# An antibody Fv against a Tannerellaceae antibiotic biosynthesis monooxygenase

Target: MTSCNGNAQPAEQTETKEAPAPKKEKKTIVCRAVVKDGQQAAFTEVAHKLVEATRQEPGNVSYNLYQSPFDSTMFIFYEEYKDEAAFNAHANSEHFKAFSSAIPDMLAEELNIEQF

Starting Fv: VH: QVQLVQSGAEVKKPGASVKVSCKASGYKFTGYSINWVRQAPGQGLEWIGVINIKLGLIWLDQKFKDRVTITVDKSTSTAYMELSSLRSEDTAVYYCARLDQKPRAMDYWGQGTLVTVSS VL: EIVLTQSPATLSLSPGERATLSCRASESVDFMDFTFLNWFQQKPGQPPKLLIHAGSKLYSGVPSRFSGSGSGTDFTLTISSLEPEDFAVYFCQQDLSDSLTFGGGTKVEIK

Here is the predicted structure of the unmutated complex.
């Protein structure tokens, strides 16, 4: 959800008095981005900085960005974290905040974010 | 137009809890984070915490971690902040504020809720 | 935690005068070509209102007499010619660190 963009709009709800303790299971995120035509290079530039910084997080297992060979406006982030606590730390990171501030005008639509 | 409307003033005794509501309108509620900030009489602003509603992620300032619960009701576009074990120094105006990403700032604020803690 | 120190605590001026308000951060609030420093105005009995974001960018609807400048750890809010409605308290705020923090405020009052 926040792993690819702090401006993410997930469908999940928050209804708890206190969140359960984070699980010690690997957390996988798939984030799909559609950028405005003509914005692919600008998006990739800021996304590259995010990828490099995220890979330095002690809780990040992997962080990769792919572009569709059939439609250059379509991107996917595939992200793996050691556990939910590691994903939470990523979502509050300086590099995530910088990325989320840079991209709103580049996006053609809201990010689609799935958690596994 | 974006609007955040908070619940009314409260008077509480030490040791009690208070739950302040913040009803949002005029925008997609799940698209923005909601911050909670307080201001003691004649004092500066103090951040309490934030909820990213879409992701269900909550971050609290360390000094509130054990006493604050932040929740939302997406069906009514309402955020809540509950502060427990109240003390006299918790007397303050409590604000909710929407956080946007561009600009990255708390761009719209509720009117404030005065919480008075007295014995 | 990033501590923001504002000076002066009080600035006594007349309408038409220039106001210069300082905010110093305990560590840089610049990261990856973004400045995570905002300025707010607050009048008695009202919530804060956003004036400046990203250190120097004017928020929509804010009069052009307000400007922000600076980078890294040193920031300035300038009001070029004070209007009667500008007598208020001004806060800087950072959103880079794990906890958001505010400066202690500068009260701009009528001399």
């Amino acid at each position: 959800m926040t792993s690819c963009n702090g401006n993410a709009q997930p469908a999940e709800q928050t209804e708890t008095k206190e969140a359960p303790a984070p699980k010690k299971e690997k957390k996988t995120i798939v984030c799909r981005a559609v950028v405005k035509d003509g914005q692919q290079a600008a998006f990739t530039e800021v996304a590259h900085k995010l990828v490099e910084a995220t890979r330095q997080e002690p809780g990040n297992v992997s962080y990769n960005l792919y572009q569709s060979p059939f439609d250059s406006t379509m991107f996917i982030f595939y992200e793996e974290y050691k556990d939910e606590a590691a994903f939470n730390a990523h979502a509050n990171s300086e590099h995530f905040k910088a990325f989320s501030s840079a991209i709103p005008d580049m996006l053609a639509e809201e990010l689609n974010i799935e958690q596994f | 137009q974006v609007q955040l409307v908070q619940s009314g003033a409260e008077v509480k005794k030490p040791g009690a809890s208070v739950k302040v509501s913040c009803k949002a309108s005029g925008y997609k509620f799940t698209g923005y984070s909601i911050n909670w900030v307080r201001q003691a009489p004649g004092q500066g602003l103090e951040w309490i915490g934030v909820i990213n509603i879409k992701l269900g992620l909550i971050w609290l300032d360390q000094k509130f971690k054990d006493r604050v619960t932040i929740t939302v009701d997406k069906s009514t576009s309402t955020a809540y902040m509950e502060l427990s074990s109240l003390r006299s120094e918790d007397t303050a105006v409590y604000y909710c504020a929407r956080l946007d990403q561009k600009p990255r700032a708390m761009d719209y604020w509720g009117q404030g809720t005065l919480v008075t803690v007295s014995s | 935690e990033i501590v923001l120190t504002q000076s002066p605590a009080t600035l006594s001026l007349s309408p038409g005068e220039r106001a210069t308000l300082s905010c110093r951060a305990s560590e840089s609030v610049d990261f990856m070509d973004f400045t995570f420093l905002n300025w707010f105005q607050q009048k008695p009995g009202q919530p804060p209102k956003l004036l400046i974001h990203a250190g120097s960018k004017l928020y929509s609807g804010v009069p052009s007499r307000f400007s922000g400048s600076g980078s890294g750890t040193d920031f300035t809010l300038t009001i070029s010619s004070l209007e009667p409605e500008d007598f208020a308290v001004y806060f800087c705020q950072q959103d880079l660190s794990d906890s958001l923090t505010f400066g202690g405020g500068t009260k701009v009052e009528i001399k």

HC and LC mark the antibody's heavy and light chains, numbered sequentially along each; residues without a prefix are the target's. All structures and effects here come from computation, with no experiment behind them.

The site is largely helical. LC CDR1 and CDR3 lie against the stretch from Glu94 to Ala102, HC CDR2 covers Phe87 to Asn92, and HC CDR3 runs from Lys97 to Asp105. Salt bridges join HC Lys28 to Glu110, HC Lys102 to Asp105, LC Asp33 to Lys49 and LC Asp95 to Lys97.

## The helical face from Lys97 to Asp105

Trial 1 combines LC F34S and LC S97D, and predicted binding comes out weaker than for the starting design, our current lead. LC Phe34 packs against Ser101 and Ala102, whereas serine makes no lasting contact. LC Asp97 keeps the backbone hydrogen bond to Lys97, so losing the ring is the likelier cause, though the pose also moves.

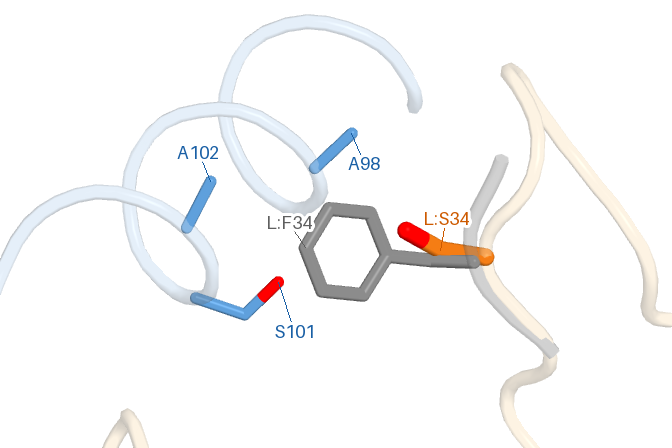
LC F34S near Ala98, Ser101 and Ala102, with the old side chain gray, the new one orange and target residues blue. Only one of the repeated predictions is pictured each time, with dashes for its possible hydrogen bonds; a bond that most other predictions lack is treated as absent in the text.

With HC R104Y in trial 2, the binder is predicted to bind much less avidly. HC Arg104 lies against Lys97, an apparently awkward pairing of positive charges, yet tyrosine leaves no reliable model of the complex. Perhaps the long, flexible arginine fits where a rigid ring cannot.

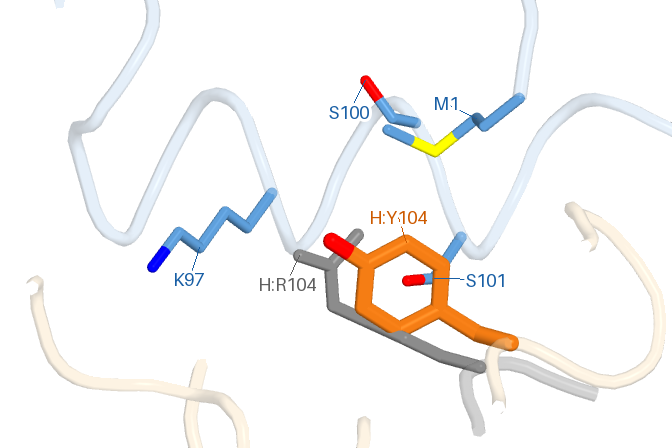
HC R104Y with Lys97, Ser100 and Ser101.

In trial 3, HC R104F with LC D98H leaves the predicted hold far looser. Another ring replaces the arginine beside Lys97, and histidine replaces an aspartate that only grazes Asn92. No convincing pose emerges. This echoes the tyrosine result, although either mutation could contribute.

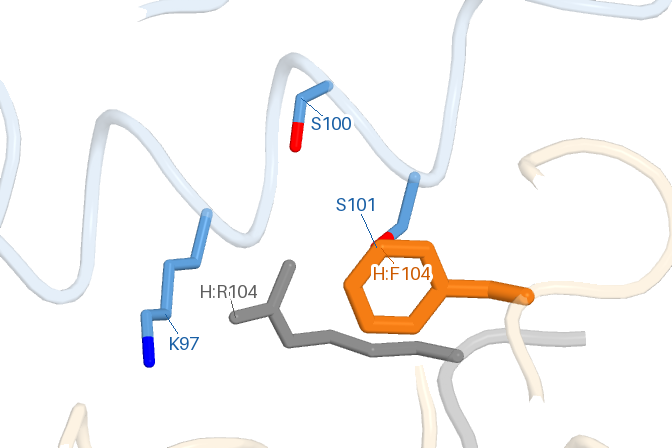
HC R104F with Lys97, Ser100 and Ser101.

Against the current lead, trial 4's HC K54V and HC K102N sharply lower predicted affinity. HC Lys54 merely brushes Met1, Gln9 and Glu110, but HC Lys102 packs on Pro104 and Asp105 and pairs with the latter's carboxylate. Short, neutral asparagine cannot make that salt bridge, a plausible but unisolated reason why the complex no longer models reliably.

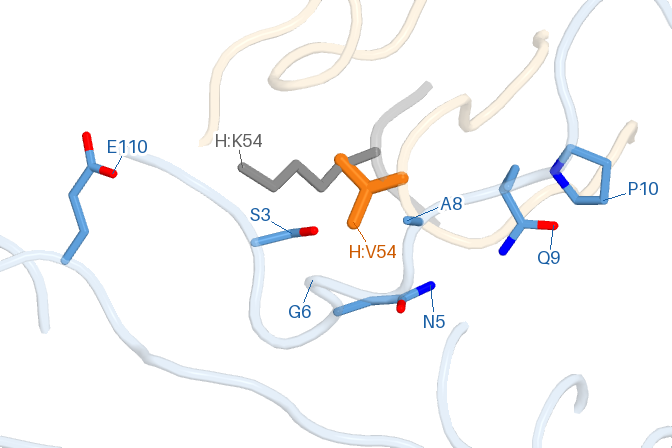
HC K54V with Asn5, Gly6, Ala8, Gln9 and Glu110.

## HC CDR2 and its surroundings

With HC I58L and LC D98P in trial 5, computed binding comes out far weaker. HC Ile58 has no stable target contact and LC Asp98 hardly meets Asn92, so contacts do not explain why the pose becomes uncertain. Proline may distort LC CDR3 by restricting its backbone.

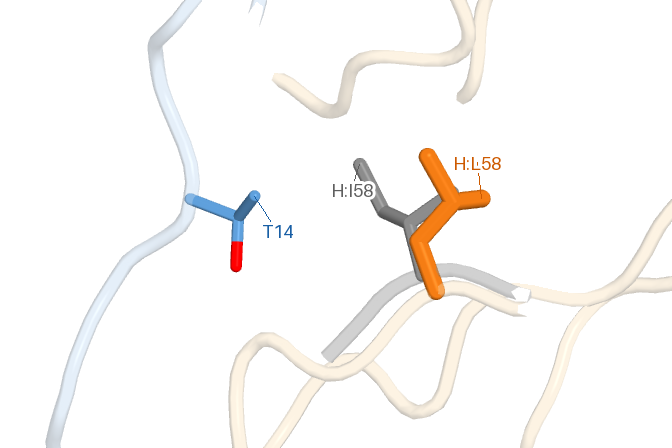
HC I58L near Thr14, with the variant laid onto the earlier design's pose.

Trial 6 pairs HC L55V with LC F31L, and the binder is expected to bind much less avidly. LC Phe31 rests on Glu94 and His95, and leucine offers less flat surface for such packing. HC Leu55 only skims Gln115. Without a trustworthy pose, the two effects cannot be separated.

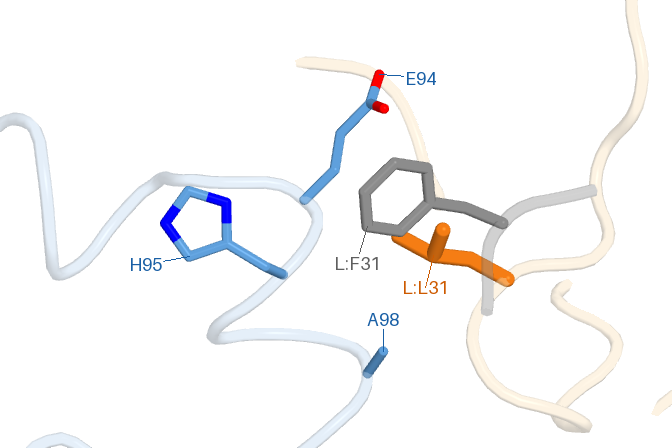
LC F31L with Glu94, His95 and Ala98.

HC L55V alone, in trial 7, leaves the modelled hold far looser, again with no dependable pose. It could therefore account for trial 6 by itself. The faint Gln115 contact hardly explains this; valine, shorter and branched next to the backbone, may alter the loop's shape.

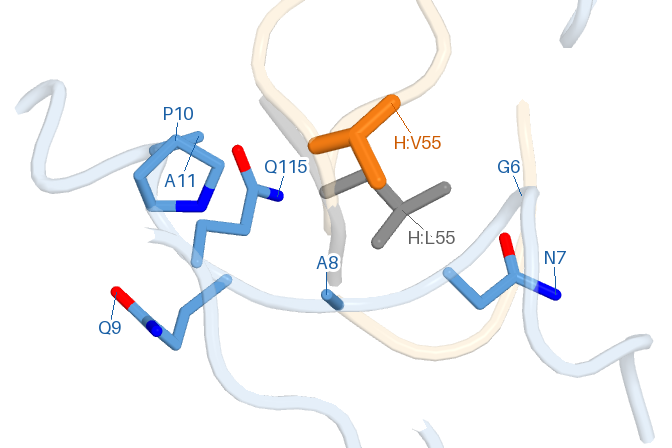
HC L55V with Gln115 and the segment from Gly6 to Ala11.

In trial 8, HC I58T raises predicted affinity and becomes the current lead. Neither isoleucine nor threonine touches the target steadily, but the pose shifts. The benefit is presumably indirect, with a smaller, polar side chain letting HC CDR2 settle differently.

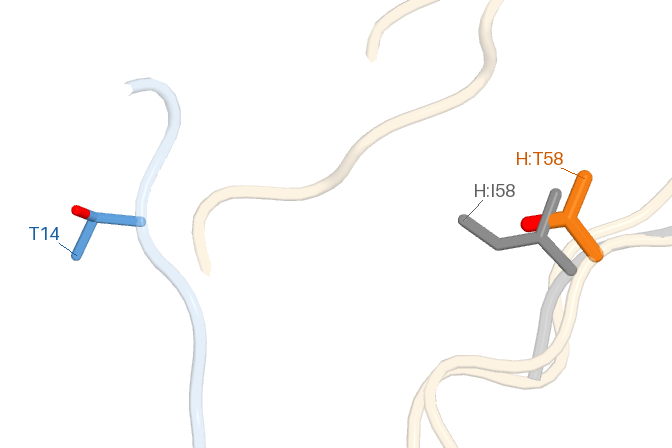
HC I58T near Thr14.

With HC T30V and HC L55F in trial 9, predicted binding comes out much weaker than for the current lead. HC position 30 makes no consistent contact either way. HC Leu55, now on Asn5 and Gly6, gives way to a ring on Ile113 and Gln115. The pose moves, breaking the HC Lys54 salt bridge to Glu110 and the HC Trp59 hydrogen bond to Asn88, so the new packing may come at its neighbors' expense.

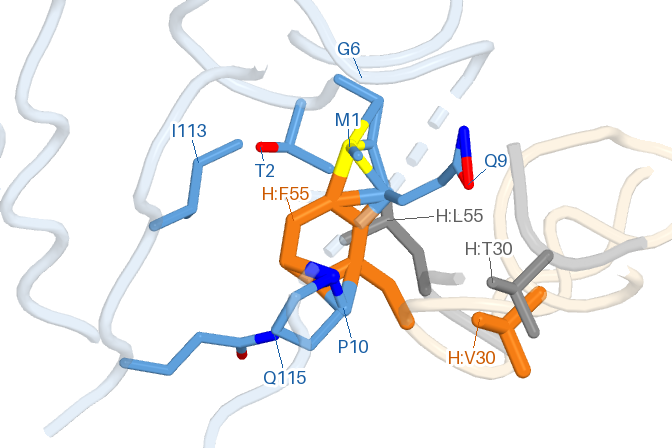
HC L55F and HC T30V with Gly6, Gln9, Ile113 and Gln115 among the surrounding residues.

Trial 10 brings HC K54F and HC Q101M, and the binder is predicted to bind more avidly. HC Phe54 trades the Glu110 salt bridge for packing on Ile113, a good hydrophobic partner for a ring. HC Met101, like the glutamine, only grazes Ser100 and Pro104. As the pose adjusts, HC Leu55 reaches Phe87 and HC Thr58 gains a backbone hydrogen bond to Asn88. HC Trp59 loses its own bond to Asn88 and moves from Ala91 to Ala89. Both mutations join the current lead, their separate contributions unknown.

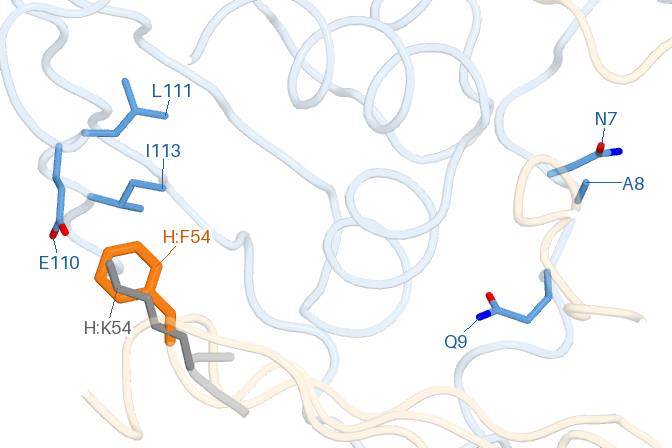
HC K54F with Asn7, Ala8, Glu110, Leu111 and Ile113.

## Around Asn92, Glu94 and Lys97

In trial 11, LC F31V leaves the predicted hold far looser. The phenylalanine spans Glu94, His95 and Ala98, while valine reaches only Ala98. The binder shifts, and despite new packing by HC Trp59 and HC Met101, HC Leu55 leaves Phe87 and Ile113 and the HC Thr58 bond to Asn88 goes. The ring seems to steady the whole interface.

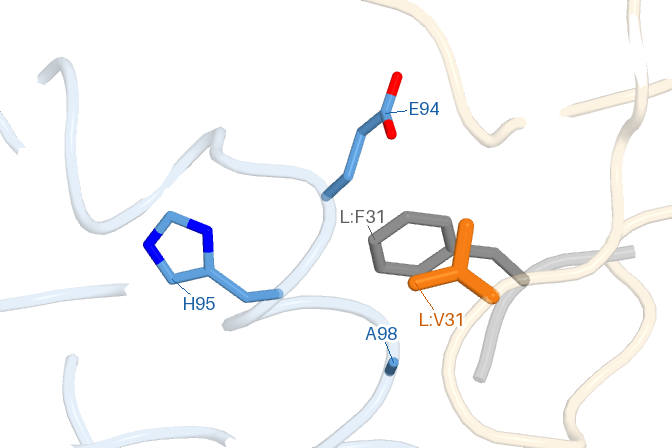
LC F31V with Glu94, His95 and Ala98.

Relative to the current lead, HC R104W in trial 12 greatly lowers computed affinity. The arginine's contact with Lys97 gives way to a complex that cannot be placed with confidence. As with tyrosine, removing the like charge apparently does not compensate for inserting a ring.

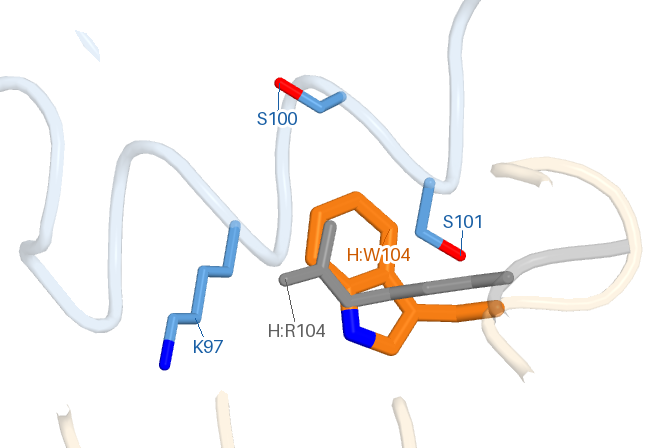
HC R104W with Lys97, Ser100 and Ser101.

With LC L96K and LC S97G in trial 13, predicted binding comes out stronger, and both enter the current lead. LC Lys96 packs on Glu94 as leucine did, bringing a complementary charge nearby, but loses the backbone hydrogen bond to Lys97. LC Gly97 keeps its bond to Lys97, which needs no side chain. In the shifted pose, HC Met101 packs on Ser100 and makes a backbone hydrogen bond to Ser101. LC Met32 leaves His95 and Ala98, and LC Asp95 loses its salt bridge to Lys97. The gain may lie in this reseating, and neither mutation can claim it alone.

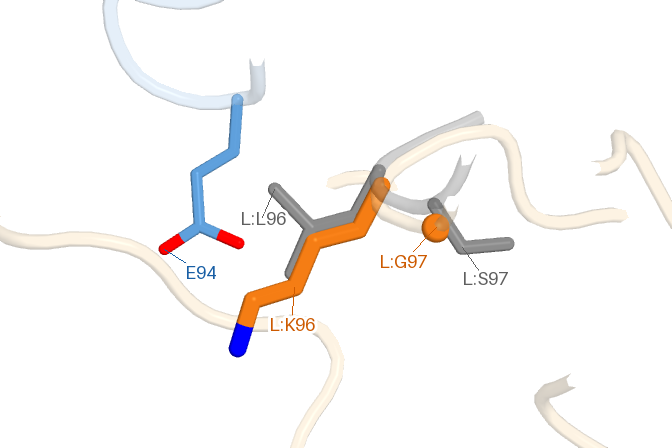
LC L96K and LC S97G near Glu94, with the old binder laid onto the new pose.

With HC R104W and LC D98E in trial 14, the binder is predicted to bind less avidly. Tryptophan does pack on Lys97 here, but LC Glu98 lacks the aspartate's backbone hydrogen bond to Asn92, and HC Met101 loses its bond to Ser101. Salt bridges form from LC Asp95 to Lys97 and LC Lys96 to Glu94, apparently without making up the difference.

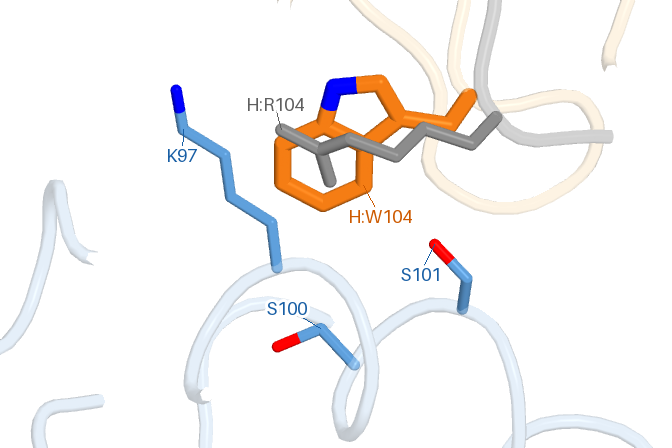
HC R104W with Lys97, Ser100 and Ser101.

LC D98E alone, in trial 15, leaves the modelled hold about as it was, and the current lead stays. Glutamate preserves both the charge and the backbone hydrogen bond to Asn92. That points to the tryptophan as the main cost in trial 14.

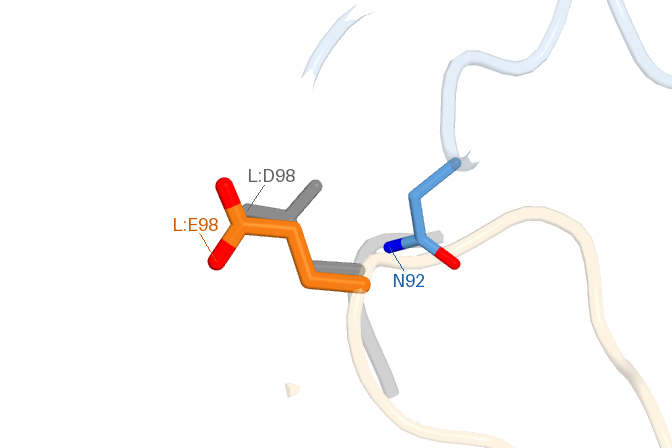
LC D98E beside Asn92.

In trial 16, HC R104W with LC F31V steeply lowers predicted affinity. Tryptophan packs on Lys97 and Ser100, while HC Met101 loses its contacts with Ser100 and Ser101, suggesting that the ring displaces it. LC Val31 retains Glu94 and Ala98 but misses His95. The pose moves, and LC Met32 reaching His95 and LC Asp95 pairing with Lys97 do not appear to compensate.

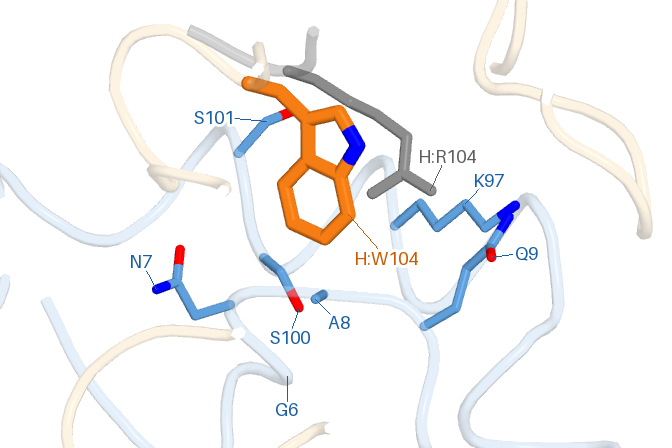
HC R104W with Lys97, Ser100, Ser101 and the segment from Gly6 to Gln9.

## What the target wants

The best design is that of trial 13, carrying HC K54F, I58T and Q101M with LC L96K and S97G. Its interface is modelled confidently, and its predicted binding is far stronger than the starting design's.

Final Fv: VH: QVQLVQSGAEVKKPGASVKVSCKASGYKFTGYSINWVRQAPGQGLEWIGVINIFLGLTWLDQKFKDRVTITVDKSTSTAYMELSSLRSEDTAVYYCARLDMKPRAMDYWGQGTLVTVSS VL: EIVLTQSPATLSLSPGERATLSCRASESVDFMDFTFLNWFQQKPGQPPKLLIHAGSKLYSGVPSRFSGSGSGTDFTLTISSLEPEDFAVYFCQQDKGDSLTFGGGTKVEIK

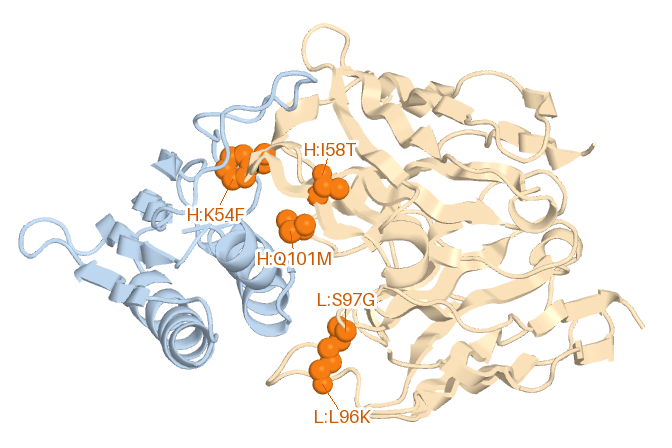
The final complex, with the target pale blue, the binder pale orange and side chains that differ from the start as orange spheres.

The predictions favor aromatic rings at LC 31, across Glu94, His95 and Ala98, and probably at LC 34, against Ser101. In HC CDR2 they favor leucine at 55 and threonine at 58, alongside the retained HC Leu57 and HC Trp59 around Asn88. A ring at HC 54 on Ile113 and methionine at HC 101 are favored as a pair, as are lysine and glycine at LC 96 and 97. Long, basic side chains look best kept at HC 104, despite neighboring Lys97, and probably at HC 102, opposite Asp105. LC 98 accepts either acidic residue.

The models argue against rings at HC 104, small side chains at LC 31, and valine or probably phenylalanine at HC 55. They also caution against chasing individual salt bridges, since the favored designs give some up while gaining packing and backbone hydrogen bonds elsewhere.